The target was a HAMP domain-containing histidine kinase from Calditrichales, possibly a single domain of it: MSENRVDLKRLILLIKENKDFQANLILDEGCVLETADAKPLIKVINYLINYLNQLSEQPVEISLDLRSSDYLLNLMVYTAAAELPAPSGEVENILKSYNASMEKIHESGKYIQFKVSFAR

The starting design was an 84-residue minibinder: SEERLRRLARAVSRLLRERGMSGPRAFERPEEERERIIEEAIEEVAREEGATEEEIAVLEEFFSLLPVDFDTFEPFLAWRRANQ

Structure prediction before any mutation:
């Protein structure tokens, strides 16, 4: 494993194998970040999963899309629950160190989704 | 050992939860207050359990910046193991 490269598919699979939660995964190959340290990113992803798990007993829908200008990580859960407080601004601060940004989408009565875009 | 690190991290996580540092609402506090609460929790557990400097450093790395529940510790340990 390269010390300065992190494969996002492998990172997500590592989290799934070491965290007790239900998920459906659709993960593209080739989403590689140039970073020496994935530990803050693991904390962010786990934080978002825990946020979604508070809202539903349904599996978390996780997709990773290789796109022309970014890698798009989607985390979503089907839920009728009311919206919780927005995630901490610290999440976005950590993501900036990976050249990434996040959008939260809530369709009331249907789903809540985080879209995390890693610029390439 | 990883078993000991788990025990220490679980104890810190419990203290943080008791002090309102679990979940998204922890970040409604100022950053300086969050950092102080985390440092105090780690120091308390370290004192009670006789934690080594290496163990304290792992706890500080795990709990810094973004307070998370104990269930995040397993992926963190797995990453450390894969990259050492």
């Amino acid at each position: 494993m390269s010390e300065n490269r992190v494969d996002l598919k492998r990172l997500i699979l590592l989290i799934k194998e070491n965290k007790d939660f239900q998920a459906n995964l659709i993960l593209d190959e080739g989403c590689v970040l140039e970073t020496a340290d994935a530990k803050p990113l693991i904390k962010v992803i786990n934080y978002l999963i825990n946020y979604l798990n508070q809202l539903s007993e349904q599996p978390v829908e996780i997709s990773l899309d290789l796109r022309s200008s970014d890698y798009l990580l989607n985390l979503m859960v089907y839920t009728a629950a009311a919206e919780l407080p927005a995630p901490s601004g610290e999440v976005e601060n950590i993501l900036k160190s990976y050249n990434a940004s996040m959008e939260k989408i809530h369709e009331s009565g249907k789903y809540i989704q985080f879209k995390v875009s890693f610029a390439r | 050992s990883e078993e000991r690190l788990r025990r220490l991290a679980r104890a810190v996580s419990r203290l943080l939860r008791e002090r309102g540092m679990s979940g998204p609402r922890a970040f409604e506090r100022p950053e300086e207050e969050r950092e102080r609460i985390i440092e105090e929790a780690i120091e308390e557990v370290a004192r009670e359990e006789g934690a080594t400097e290496e163990e304290i450093a792992v706890l500080e790395e795990f709990f810094s910046l973004l307070p998370v529940d104990f269930d995040t510790f397993e992926p963190f340990l797995a990453w450390r193991r894969a990259n050492q």

The site was a largely helical surface of the target. It included a stretch from L11 to N18 with the adjoining loop residue K19, a helix running from A38 to Q54, and a loop around P85 leading into E90 and I94. Nonpolar side chains lay there among lysines and asparagines. All structures and binding effects described here were computed, and experiments might show something different. Each mutant of the binder was compared with the parent sequence, meaning the best design up to that point.

The first mutation, F63Y, altered a helix 4 residue that only grazed target K43. It was predicted to be neutral and was not kept. The mutant could not be placed on the target with confidence, although the added hydroxyl appeared to matter little.

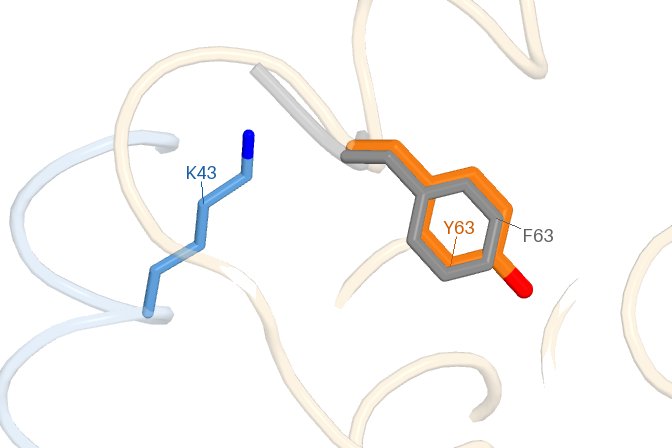
F63Y beside target K43, with the old side chain in gray, the new one in orange and the target in blue. Throughout, dashed lines are the polar contacts of just the one model drawn; the discussion ignores those that don't recur across predictions.

E74T replaced a helix 5 glutamate that lay against target N18. This mutant ranked worse and gave no reliable pose. Threonine is shorter, uncharged and less suited to a helix, any of which might have contributed.

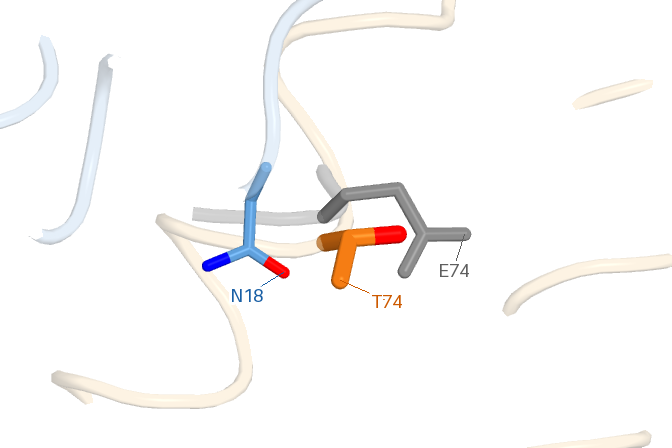
E74T shown with target N18.

L65M and D71P were introduced together. The loop residue L65 had marginal contact with target E90, while D71, in helix 5, formed a salt bridge with target K19 and a hydrogen bond with N50. The pair was predicted to be deleterious, and the binding geometry was uncertain. Proline cannot reproduce the interactions of a carboxylate, but its effect could not be separated from that of the methionine.

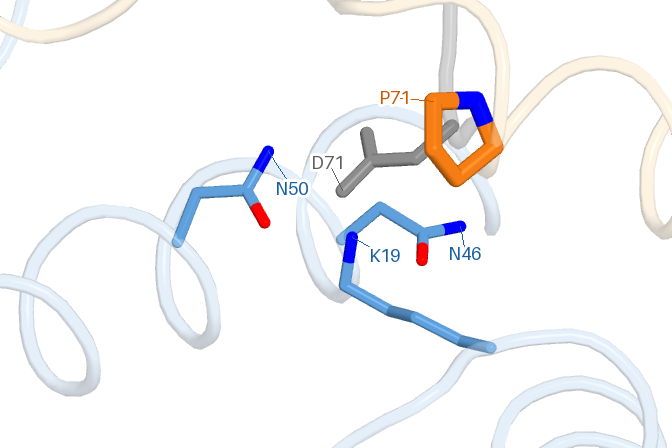
D71P with target K19, N46 and N50.

L66S changed a loop leucine that rested on target K43, V44, Y47 and I94. The mutant was predicted to bind more weakly. No dependable pose emerged, but a small polar serine would probably leave this largely nonpolar patch uncovered.

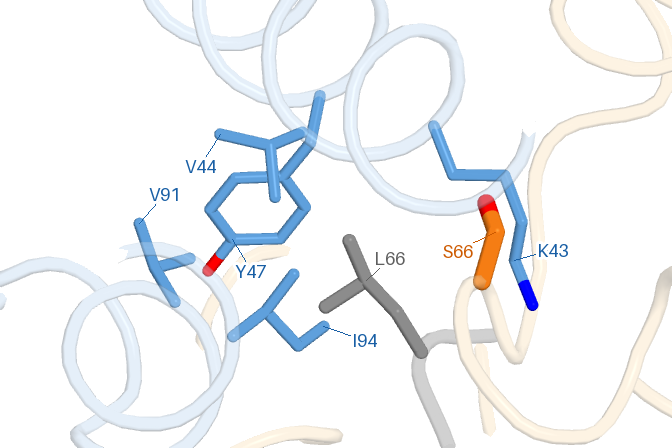
L66S, overlaid on the earlier design's pose, with target K43, V44, Y47, V91 and I94.

D71M, on its own, replaced the aspartate that paired with target K19 and N50. It ranked worse, again without a trustworthy pose. Losing a negative charge near the lysine was a plausible cause.

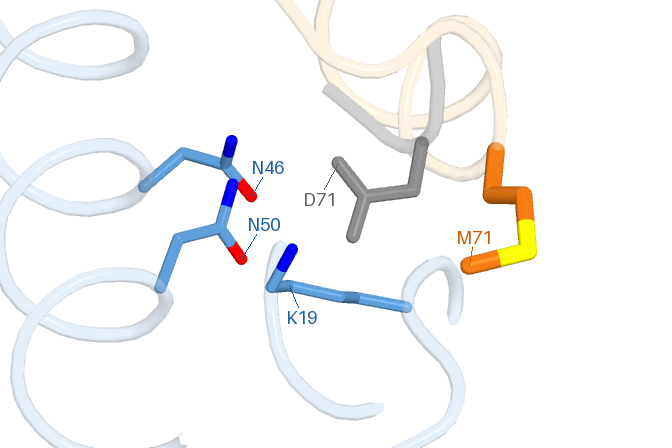
D71M, overlaid on the earlier design's pose, with target K19, N46 and N50.

F63G returned to the phenylalanine at the fringe of target K43. The mutation was predicted to be harmful, and the mutant's placement remained unresolved. Since tyrosine had been tolerated, a large ring might have supported the binder's own fold, which a flexible glycine in helix 4 could loosen.

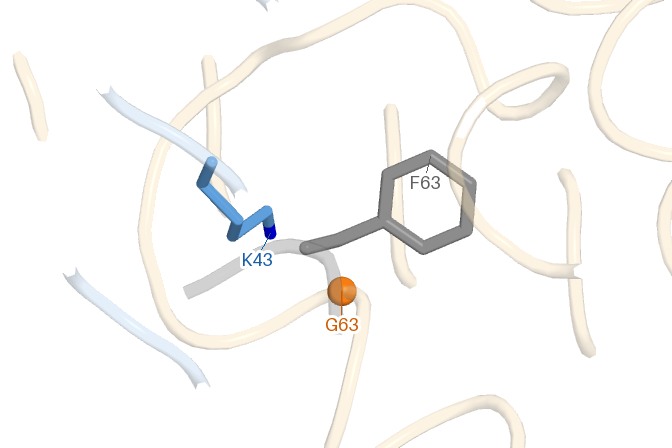
F63G beside target K43.

E74S put serine in place of the glutamate contacting target N18. Weaker binding was predicted, with no well-defined pose. Serine and threonine both favor helices less than glutamate does, so the cost of each might have arisen within helix 5 itself.

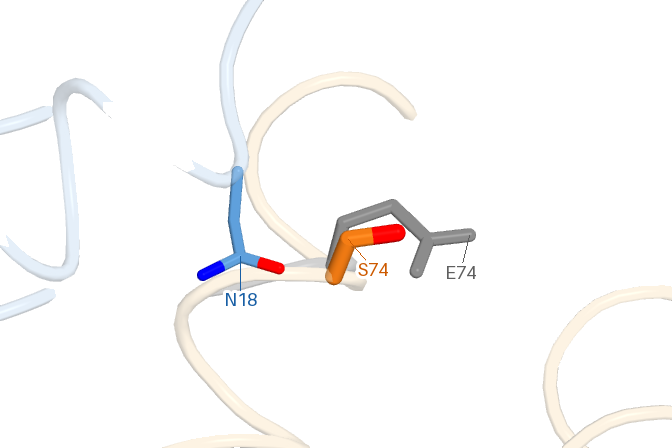
E74S shown with target N18.

P75I and A78Q were combined in helix 5, where the proline touched target I15 and N18 and the alanine touched L14. The double mutant ranked better and became the parent sequence. I75 kept the proline's contacts and also reached target I42, while Q78 stayed on L14. Elsewhere, binder P24 met target Q54, F27 exchanged target E90 for Y47, and T72 reached target K43. Binder D71 lost its hydrogen bond to N50, and E74 left N18. Isoleucine might have improved nonpolar packing and made the helix more regular, but neither mutation was tested alone.

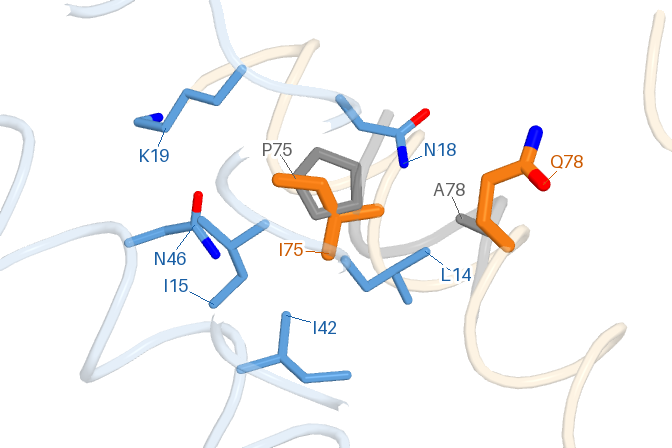
P75I and A78Q with target L14, I15, N18, K19, I42 and N46.

L65D placed an acid at the loop position that had only brushed target E90. The mutant was predicted to bind much more tightly, and the mutation was carried forward. D65 lay against E90, bringing like charges together, while a similar close approach between binder E31 and E90 disappeared. These contacts did not readily explain so large a gain. Aspartate might have favored a suitable loop conformation or removed an exposed hydrophobic group.

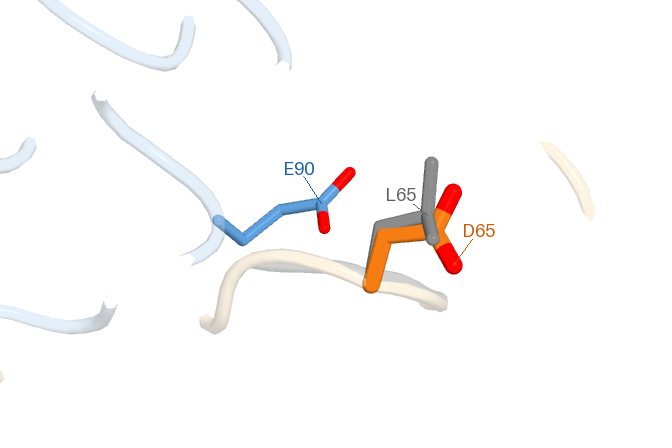
L65D next to target E90.

F62N altered a helix 4 phenylalanine that packed against target K39 and K43 and made a backbone hydrogen bond to K43. It ranked far worse. The asparagine retained only slight contact with K43, without the hydrogen bond, and binder T72 switched from packing against target N46 to hydrogen bonding with it. Lysines have long aliphatic stems, which the ring probably covered better than a short amide could.

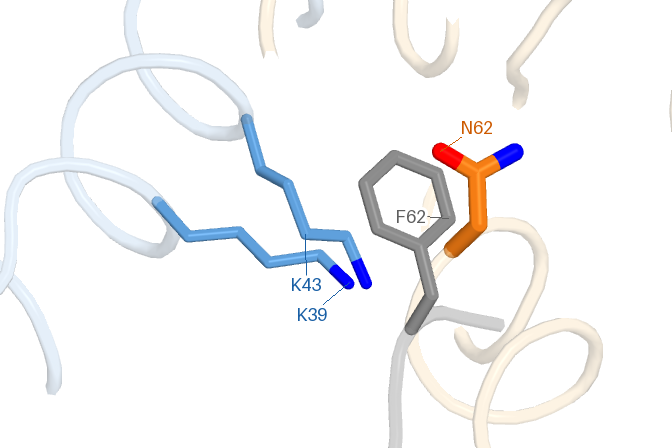
F62N with target K39 and K43.

L8V shortened a helix 1 residue that had no persistent contact with the target. The mutation was predicted to be beneficial and joined the parent sequence. Valine made no stable contact either, so the interface offered no explanation, and an effect on the binder's internal packing remained conjecture.

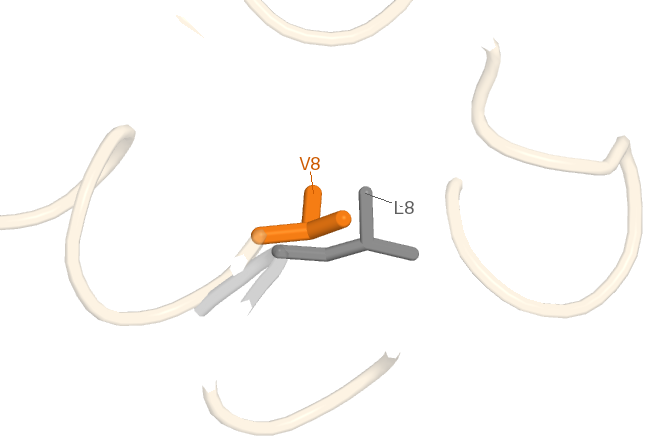
L8V, with no target residue close enough to be drawn.

F76V replaced a helix 5 ring lying on target K39 and I42. The ranking was essentially unchanged, and the parent sequence was retained. Valine touched the same residues, although binder F62 lost contact with K39. A smaller nonpolar side chain appeared sufficient at position 76.

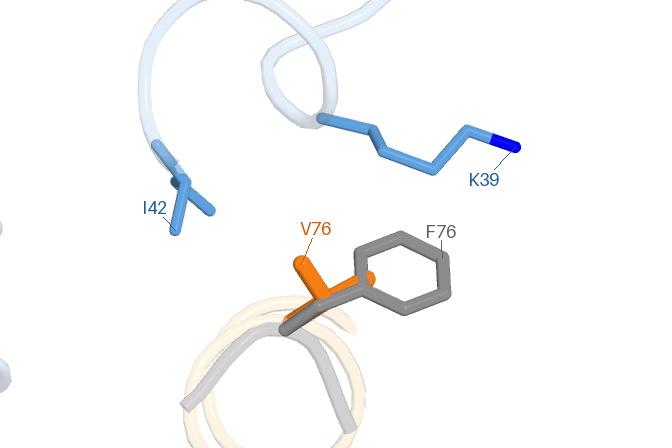
F76V with target K39 and I42.

E43R reversed the charge of a binder residue in helix 3 that had no regular partner on the target. Tighter binding was predicted, and this mutant became the parent sequence. The arginine also stayed clear of the interface. However, binder R34 formed a salt bridge with target E90, and the close approach of D65 to that glutamate ended. Binder F27 gained contact with target A86, and L66 with target V91. The benefit was probably indirect, perhaps reflecting a shift in charge balance that let the binder settle more favorably around E90.

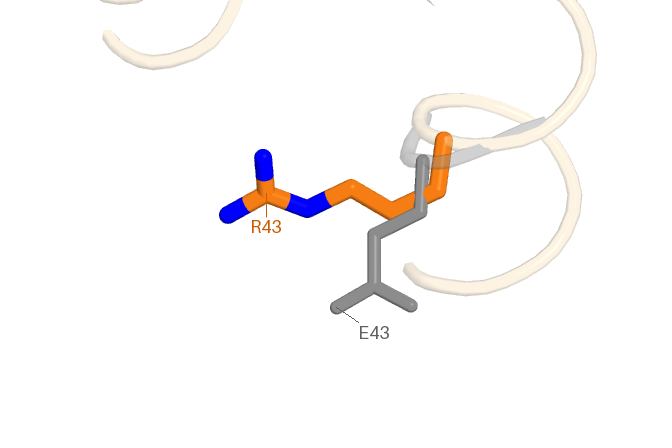
E43R in the binder, with no target residue near enough to be shown.

F62L and F76M were made together. In the parent sequence both rings touched target K39, and F62 also packed against K43 and hydrogen bonded to it through the backbone. The combination was predicted to be strongly damaging. L62 kept K39 and the hydrogen bond but no longer packed against K43, while M76 spread across K39, I42 and K43. Binder E61 and D71 gained packing on target K39 and K19, respectively, but the F27–A86 and L66–V91 contacts were lost. The earlier results with F62N and F76V made the loss of the ring at 62 the likelier cause, although this mutant could not establish that.

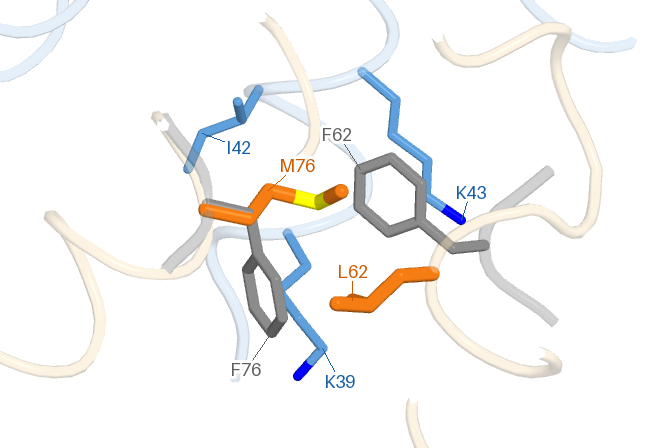
F62L and F76M with target K39, I42 and K43.

E61Q removed the charge from a helix 4 glutamate that formed a salt bridge with target K39. The mutant was predicted to bind far more weakly. Glutamine still hydrogen bonded to the lysine, and its similar size suggested that the charge itself mattered. Distant contacts also shifted: binder P24 left target Y47 and L84, R25 met target P85, F27 moved from target A86 to S88, and D65 again approached E90.

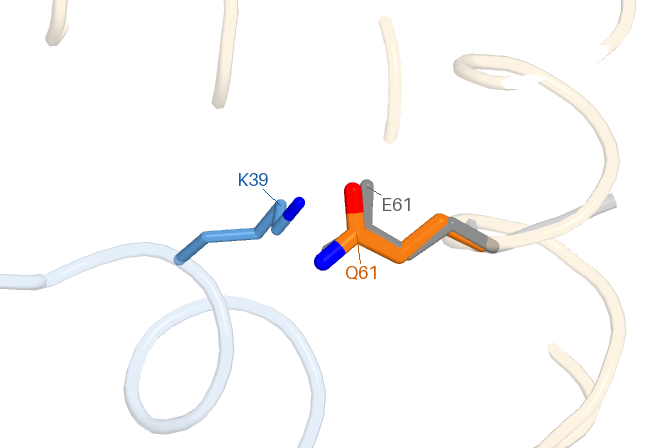
E61Q beside target K39.

D71E lengthened an aspartate that, in this parent sequence, only skirted target N18, K19 and D20. The mutation was predicted to be neutral and was not adopted. E71 packed against K19 and formed a salt bridge with it, but binder D69 lost its own bridge to that lysine. One acid apparently substituted for another, with no net gain.

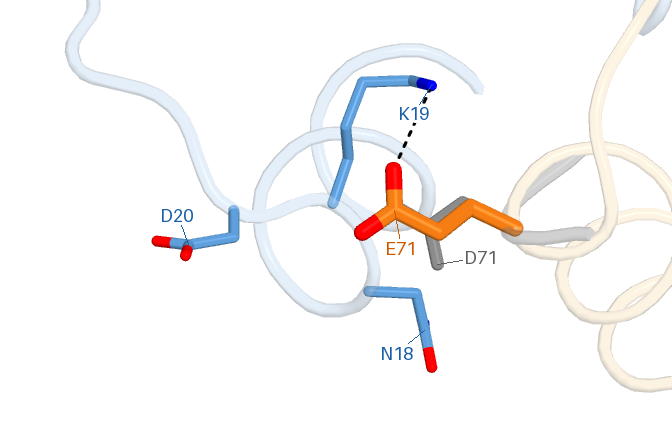
D71E with target N18, K19 and D20.

F27L changed a helix 2 phenylalanine that contacted target Y47, A86, P87 and E90. It ranked worse. Leucine kept Y47 and touched S88 but lost the others. The salt bridge from binder R34 to E90 disappeared, and D65 drew near that glutamate. New contacts from binder P24 to target Q54 and from W79 to target R10 evidently did not compensate. The broader aromatic ring probably spanned the space between the target's helix and loop more effectively.

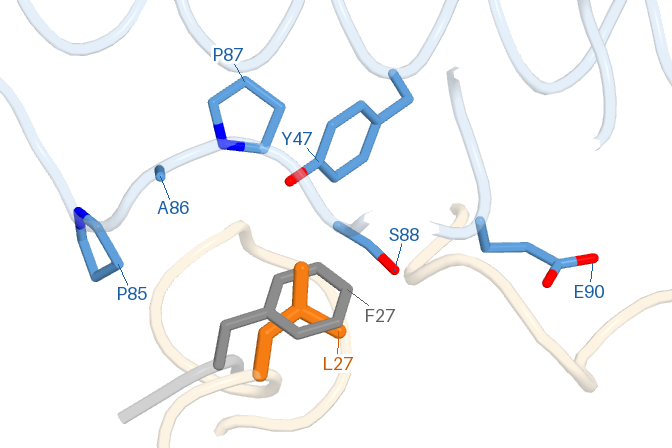
F27L with target Y47, P85, A86, P87, S88 and E90.

P24G replaced a helix 2 proline nestled against target Y47, Y51 and L84. This mutation was predicted to be highly deleterious. Glycine made only glancing contact with Y47 and A86. Binder F27 slid from target A86 and P87 to S88, and E61 gained packing on K39. Target E90 lost its bridge to R34 and had D65 close by instead. Proline likely supplied both a nonpolar surface for the tyrosines and a rigid backbone, and glycine offered neither.

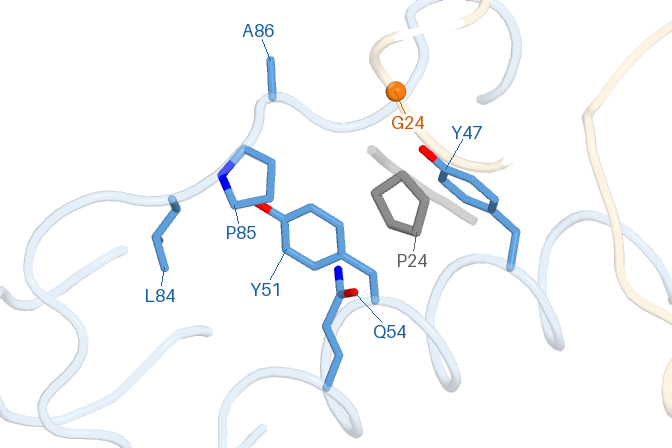
P24G with target Y47, Y51, Q54, L84, P85 and A86.

E28L substituted the helix 2 glutamate resting on target P85. The mutant ranked worse. Leucine still touched P85, but binder P24 lost target Y47, F27 traded A86 and P87 for S88, and D65 moved close to E90. The added hydrophobicity might have displaced helix 2, although the local contact did not reveal why.

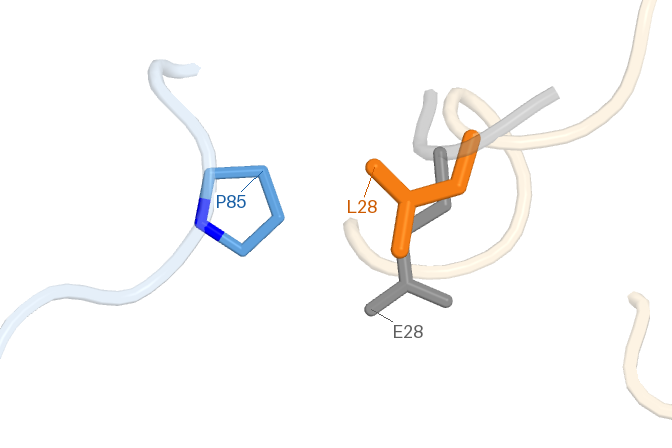
E28L beside target P85.

The best design overall carried L8V, E43R, L65D, P75I and A78Q. It ranked far better than the starting design, and its predicted interface was confident.

Its sequence was: SEERLRRVARAVSRLLRERGMSGPRAFERPEEERERIIEEAIREVAREEGATEEEIAVLEEFFSDLPVDFDTFEIFLQWRRANQ

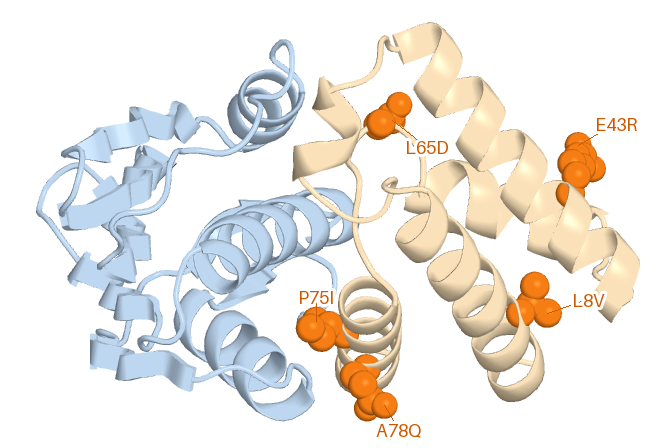
The final complex, with the target in pale blue, the binder in pale orange and side chains that differ from the start as orange spheres.

Taken together, the predictions favored nonpolar packing supported by complementary charges. In the binder's helix 2, they favored proline at 24 against target Y47, Y51 and L84, an aromatic ring at 27 between Y47 and the target loop, and glutamate over leucine at 28. In helix 4, the preferred residues were an acid at 61 facing target K39 and phenylalanine at 62 across K39 and K43. The following loop was best served by aspartate at 65 and a hydrophobic residue at 66 on target V44 and Y47. Target K19 appeared to call for a nearby acid, supplied from 69 or 71.

In helix 5, I75 and Q78 were favored as a pair on target L14, I15 and N18, and position 76 accepted valine. Binder W79 covered target V6, L11, L14, A38 and I42 but was never varied. Valine at 8 and arginine at 43 were favored without steady contact with the target. The predictions argued against glycine at 24 or 63, small polar residues at 62, 66 or 74, and neutralizing E61. They also suggested preserving the arrangement in which binder R34 paired with target E90 and D65 stayed clear of its charge.